An arginine in a target loop was the landmark of this site, alongside strands bearing methionine, leucine and valine side chains. The target was an addiction module toxin of the RelE/StbE family, and the binder was a nanobody. All structures and binding effects described here came from computation, and none was measured in a laboratory.

Target sequence: MRRLIWAKAFRRALKRIVKQRPDILPKVEKALRLLAEDPFHPELHSHKLKGQLERMWACSIDYDNRILFMFLKNPDSGADDVLLVSMGTHQEVY

Starting nanobody: QVQLQESGGGLVQAGGSLRLSCAASGSISSRSYMGWYRQAPGKQREFVAISLYRNTVYAGSVKGRFTISRDNAKNTVYLQMNSLEPEDTAVYYCNVITRDGDYWGQGTQVTVSA

The two are predicted to dock like this:
Amino acid sequence: MRRLIWAKAFRRALKRIVKQRPDILPKVEKALRLLAEDPFHPELHSHKLKGQLERMWACSIDYDNRILFMFLKNPDSGADDVLLVSMGTHQEVY
Amino acid sequence: QVQLQESGGGLVQAGGSLRLSCAASGSISSRSYMGWYRQAPGKQREFVAISLYRNTVYAGSVKGRFTISRDNAKNTVYLQMNSLEPEDTAVYYCNVITRDGDYWGQGTQVTVSA
Repeated sequence: MRRLIWAKAFRRALKRIVKQRPDILPKVEKALRLLAEDPFHPELHSHKLKGQLERMWACSIDYDNRILFMFLKNPDSGADDVLLVSMGTHQEVY
Repeated sequence: QVQLQESGGGLVQAGGSLRLSCAASGSISSRSYMGWYRQAPGKQREFVAISLYRNTVYAGSVKGRFTISRDNAKNTVYLQMNSLEPEDTAVYYCNVITRDGDYWGQGTQVTVSA
């Protein structure tokens, strides 16, 4: 299991989006569970970003919504930590 | 490649403050991410803080007491540590994440006495 580290911006985005769309919460919870277990699970559609967001990754919550995350190396553990940076639509996260 | 030099560690009494600095030499773009980890005796190295594009992120145990900041002109990241407690005693490591790799400093000892 990887540790998930929650950025303040991610917490704020999650609170905002759930208030607007309460039905998205189970999808976010599933995505977070999968990120902790296997960030490359096919359902996440994880992909590495380029340019200014290099070393960053995005995965899908649903058709429109993404989680922006990055791996933080921890040389003392067998798996990297996952930093949850932001979430929202393509325009909101990029 | 990238070389990292930490400074600012030392011995301080509980309630005190220290400011850590980490200067990066070599080719580092403003798109690199800079941060801090720490390792207490007998424990795994743990995340402390990172300065990202448009964000700063803190471990829960240090939020409100520690402040990360960055001077891109000097390629230097700082960690202002206030309200220090004995539990903050650890070796603090600078970490720089670039396009080409991750780099770690040698660490600086912070010791907080009761």

Numbering ran sequentially along each chain, without an antibody numbering scheme. In the starting model, binder D102 formed a salt bridge with that arginine, target R55, while binder Y33 and I97 lay against target M70. The nanobody's framework also took part, with F47 on target I5 and L72, and Q44 and R45 at the loop around target D76. Each trial made one edit to the parent sequence, meaning the best design up to that point.

Basically, I97L in CDR3 pushed predicted binding downward, and the parent sequence stayed. The isoleucine had rested against target R55 and M70. The leucine variant could not be placed on the target with confidence, so its contacts were unknown. The two side chains are equal in size, which suggested that shape mattered here.

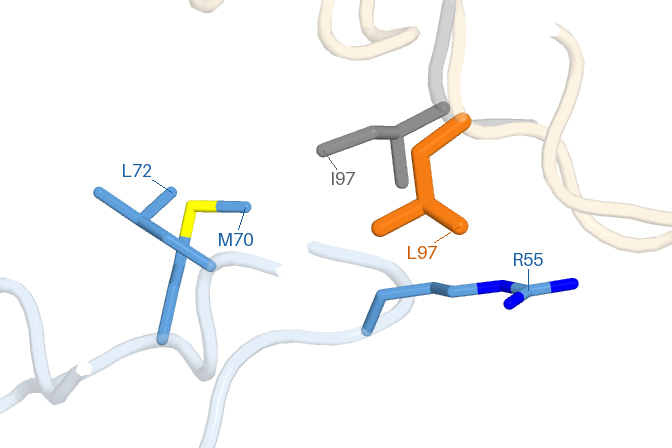
I97L near target R55, M70 and L72, with the old side chain in gray, the new one in orange and target residues in blue. Here and below, any dashes link polar atoms that lie close in one sampled model; only those that persist from model to model count as bonds in the text.

The predicted outcome of N55R in CDR2 was an improvement, and it was carried forward. The asparagine had only grazed target A9 and V85, whereas the longer arginine reached the backbone of target V93 with a hydrogen bond. The binder also shifted. Its Q44 and R45 gained hydrogen bonds to target R3, and its F47 met target L83. Contacts from binder Y33, Q44 and R45 to target M56, D76 and N74, respectively, were lost. The gain may have come from the new seating as much as from the arginine's own bond.

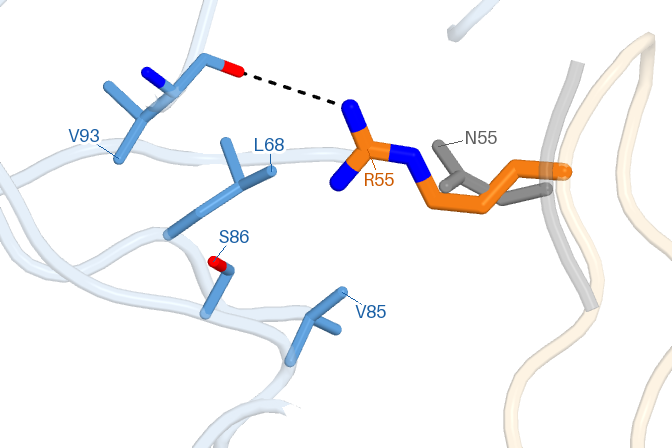
N55R with target L68, V85, S86 and V93, the old binder laid onto the new pose.

Modelled binding, given Y53N in CDR2, dropped, and the edit was discarded. Like the tyrosine, the asparagine touched target Q52, and it added a hydrogen bond to that residue's backbone. Binder I50 also met target M70. However, the backbone hydrogen bond between binder G60 and target W6 disappeared, which may have outweighed those gains.

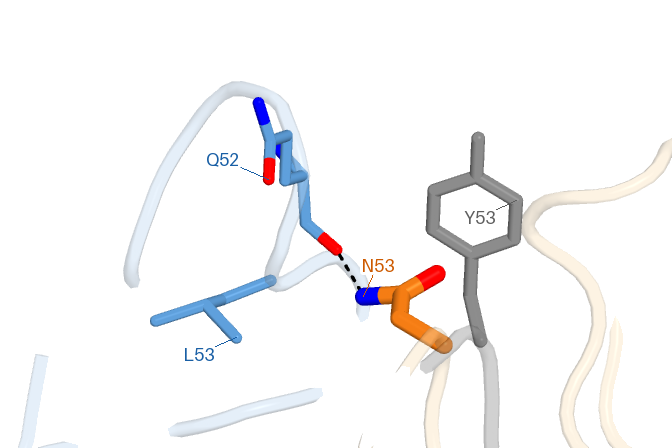
Y53N beside target Q52 and L53.

Y53P was predicted to be beneficial relative to the parent sequence, which became N55R+Y53P. The proline gave up the tyrosine's contact with target Q52 and made no lasting contact of its own, so contacts did not explain the gain. Proline restricts the backbone and may have held CDR2 in a suitable shape, as asparagine would not.

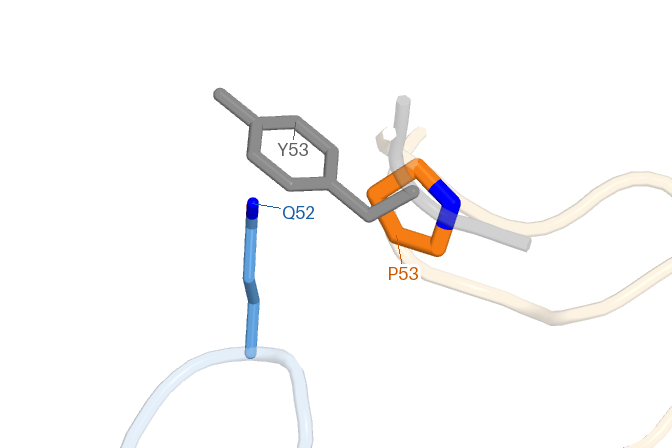
Y53P beside target Q52.

The short version for L52S in CDR2 was much worse predicted binding, so it was not kept. The leucine had lain against target M70, and the small, polar serine found no stable partner. The pose moved, and binder W104 left target P75. Hydrophobic cover for the methionine probably helped to seat the binder.

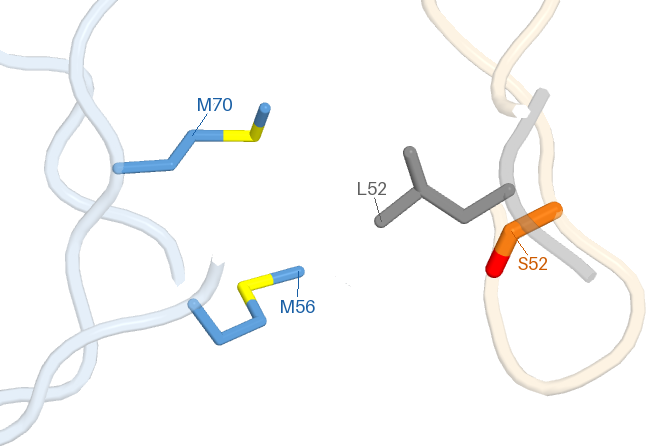
L52S near target M56 and M70.

Basically, D102E in CDR3 lowered computed binding, and the aspartate stayed. Both acids formed a salt bridge with target R55 and touched target K73. The contacts did not account for the loss, although the longer, more flexible glutamate may have paid more to hold the same arrangement.

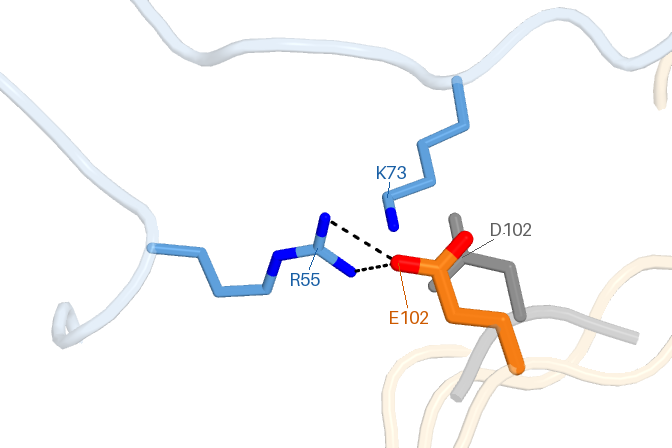
D102E with target R55 and K73.

The modelled outcome of Y58F in CDR2 was essentially no change, and the parent sequence was retained. Either residue hydrogen-bonded to target K8 from backbone to backbone. That bond does not involve the side chain, and the tyrosine hydroxyl appeared dispensable.

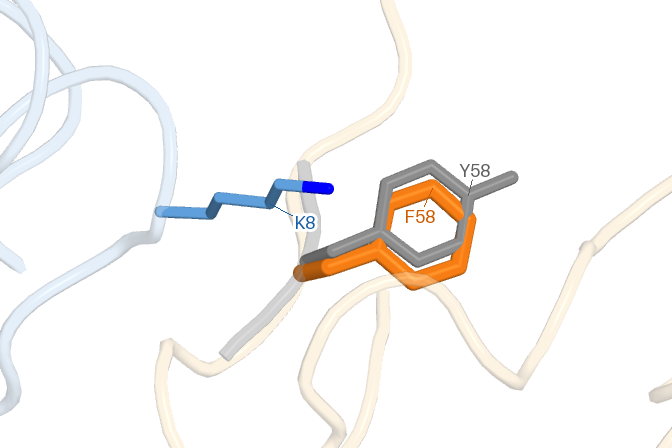
Y58F beside target K8.

Predicted binding fell with I50F in CDR2, and the edit was set aside. The isoleucine had only brushed target M70 and L83. The phenylalanine made fuller contact, with target M70 and L72, but binder W104 lost target P75. The ring suited the hydrophobic surface chemically, yet its bulk may have disturbed the fit elsewhere.

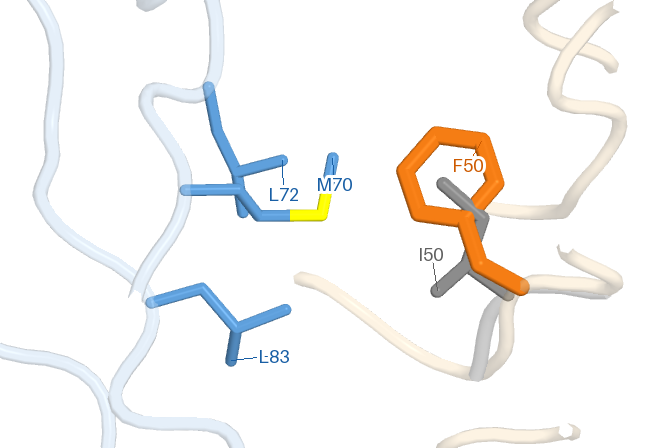
I50F among target M70, L72 and L83.

Y33V in CDR1 was predicted to be strongly detrimental and was not adopted. The tyrosine had spanned target R55 and M70, while the valine reached only the arginine. The salt bridge from binder D102 to target R55 was lost, as was the contact of binder W104 with target P75. The damage may have come from this wider disturbance more than from the missing ring.

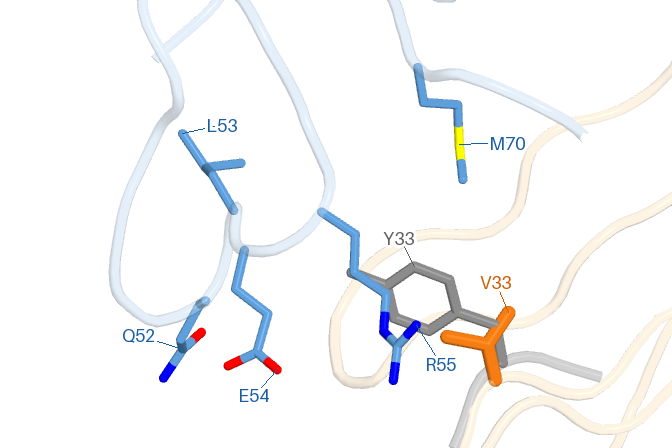
Y33V with target Q52, L53, E54, R55 and M70.

The short version for I97V was worse predicted binding, leaving the parent sequence unchanged. Valine still touched target R55, as isoleucine had, and binder R31 gained a hydrogen bond to the backbone of target G51. No lost contact explained the result. Together with I97L, it suggested that both the length and the branching of isoleucine mattered.

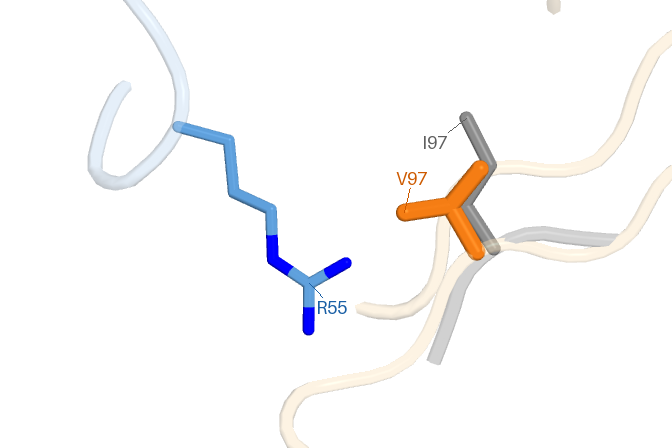
I97V beside target R55.

Basically, Y58E pushed predicted binding upward, and the parent sequence became N55R+Y53P+Y58E. The backbone bond to target K8 persisted. Binder Q44 regained target D76, while binder W104 lost target P75. Since phenylalanine had made little difference, the negative charge was a plausible cause: the target carries K8 and R11 in this region. No salt bridge appeared, however, so this remained an inference.

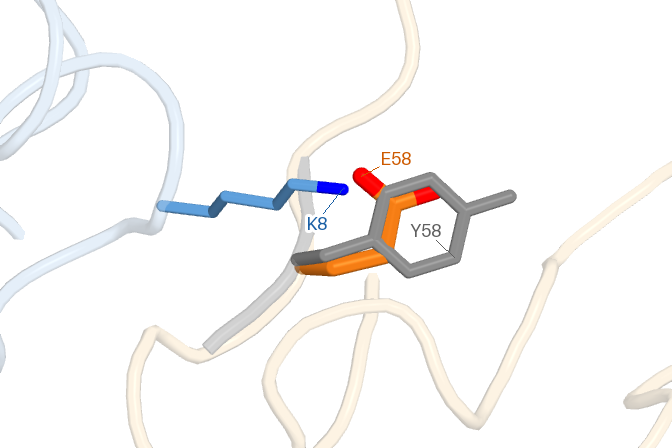
Y58E beside target K8.

The computed outcome of R99F in CDR3 was a large loss, and the arginine stayed. It had made only glancing contact with target L53. The phenylalanine held no consistent contact, and binder Q44 lost target D76. These small changes hardly explained so large a drop, though an aromatic ring may have been ill suited to a position with no surface to bury it against.

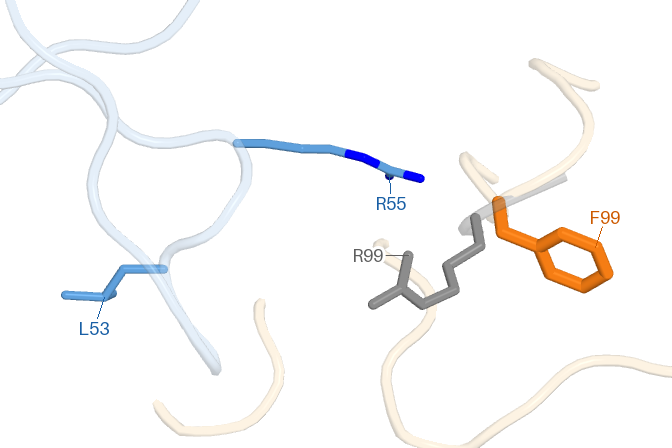
R99F near target L53 and R55.

Modelled binding dropped sharply with R55W in the binder's CDR2, and the edit was discarded. The arginine had by then been resting on target V85, and the tryptophan touched both V85 and L68. The pose shifted, bringing binder Y37 to the backbone of target K73, binder L52 to target V85 and binder V57 to target A7. The hydrogen bonds to target R3 and the contact of binder F47 with target L83 vanished. These had arrived with N55R, which suggested that arginine supported a seating that neither asparagine nor tryptophan did.

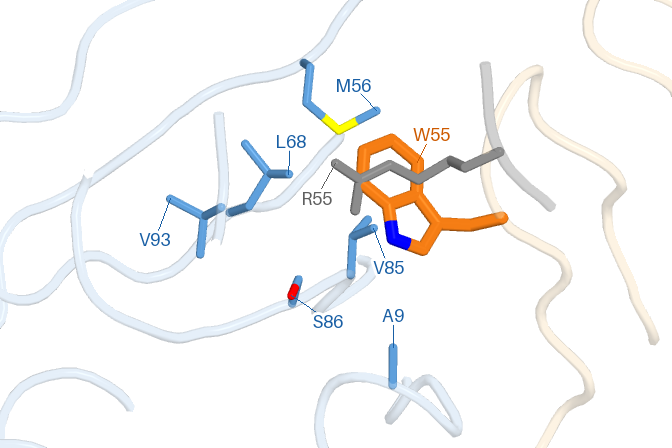
Binder R55W with target A9, M56, L68, V85, S86 and V93.

Y33G was predicted to be roughly neutral, and the parent sequence was kept. The tyrosine had covered target L53, R55 and M70, whereas glycine scarcely reached L53. The ring therefore seemed less essential than its contacts implied. Unlike valine, glycine did not cost the salt bridge of binder D102, so valine's branched shape may have been the earlier problem, although the two were tested on different parent sequences.

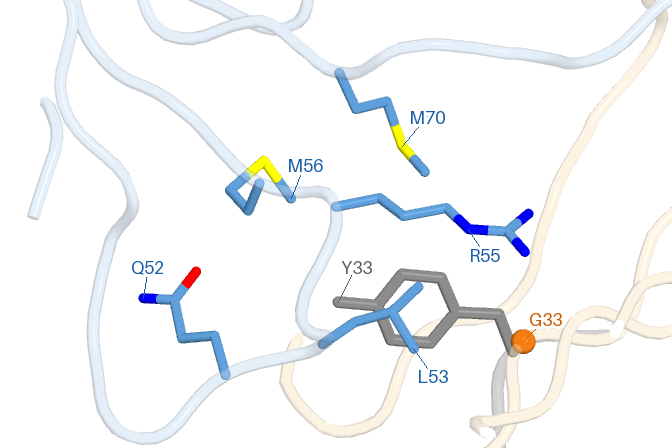
Y33G with target Q52, L53, R55, M56 and M70.

The short version for I50T was weaker predicted binding, and it was not carried forward. Threonine lost the isoleucine's light contact with target M70 and L83, and a new salt bridge from binder R31 to target E54 did not compensate. With I50F also unfavorable, this position seemed to prefer a medium-sized hydrophobic side chain.

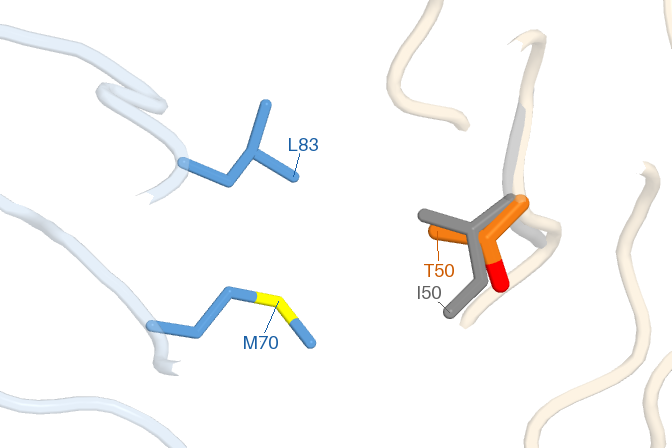
I50T near target M70 and L83.

Basically, T98F in CDR3 moved computed binding downward, so the threonine remained. A faint contact with target L53 gave way to a faint one with target R55. Binder R31 and Y33 gained polar contacts with target E54, and binder L52 met target M56. The salt bridge between binder D102 and target R55 broke, however, and may have been worth more than those additions.

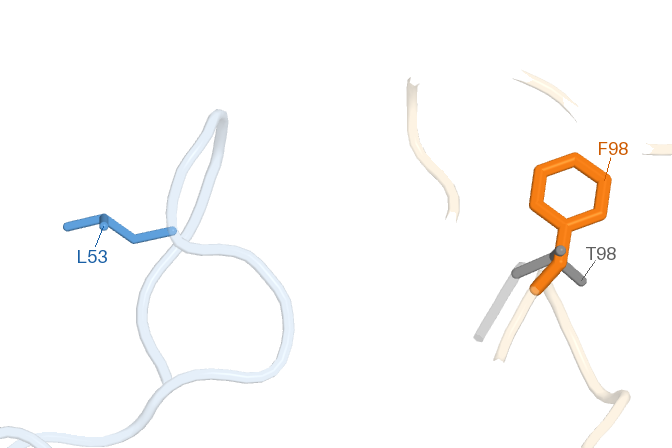
T98F near target L53.

The predicted outcome of L52P was a large loss, and the edit was dropped. In this parent sequence the leucine sat only lightly against target M56 and M70. The proline variant gave no reliable model of the complex. A proline directly before binder P53 may have distorted CDR2, and like serine it removed the leucine's hydrophobic reach.

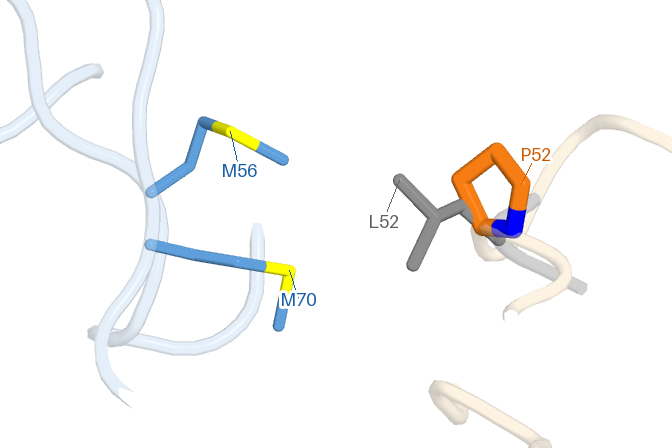
L52P near target M56 and M70, the variant laid onto the earlier design's pose.

The best design overall was N55R+Y53P+Y58E, with all of its edits in CDR2. Its predicted binding was far better than that of the starting nanobody, and the modelled interface was moderately confident.

Final nanobody: QVQLQESGGGLVQAGGSLRLSCAASGSISSRSYMGWYRQAPGKQREFVAISLPRRTVEAGSVKGRFTISRDNAKNTVYLQMNSLEPEDTAVYYCNVITRDGDYWGQGTQVTVSA

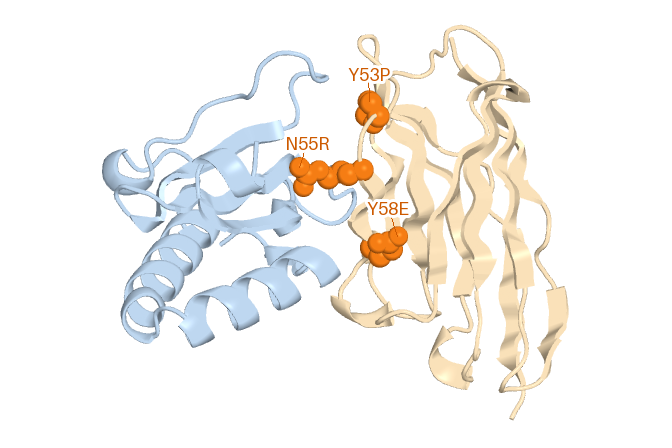
The final complex, with the target in pale blue, the binder in pale orange and side chains that differ from the start as orange spheres.

The predictions favored a binder that met target R55 with an aspartate at 102 and an isoleucine at 97. Along the target's strands they favored moderate hydrophobic side chains, isoleucine at binder 50 and leucine at 52, even where contact was light. In CDR2 they also preferred proline at 53, arginine at 55 near target V85, and glutamate at 58. The rest of the modelled interface was carried by binder F47 and V57 on hydrophobic strand residues, Q44 and R45 at target R3, and backbone bonds from E58 and G60 to target K8 and W6. Binder position 33 accepted tyrosine or glycine, but not valine.

The predictions disfavored new aromatic bulk at binder 50, 55, 98 and 99, serine or proline at 52, threonine at 50, asparagine at 53, and even conservative swaps at 97 and 102. Added contacts often came with worse predicted binding when existing ones were lost, including the salt bridge to target R55 and the hydrogen bonds to target R3.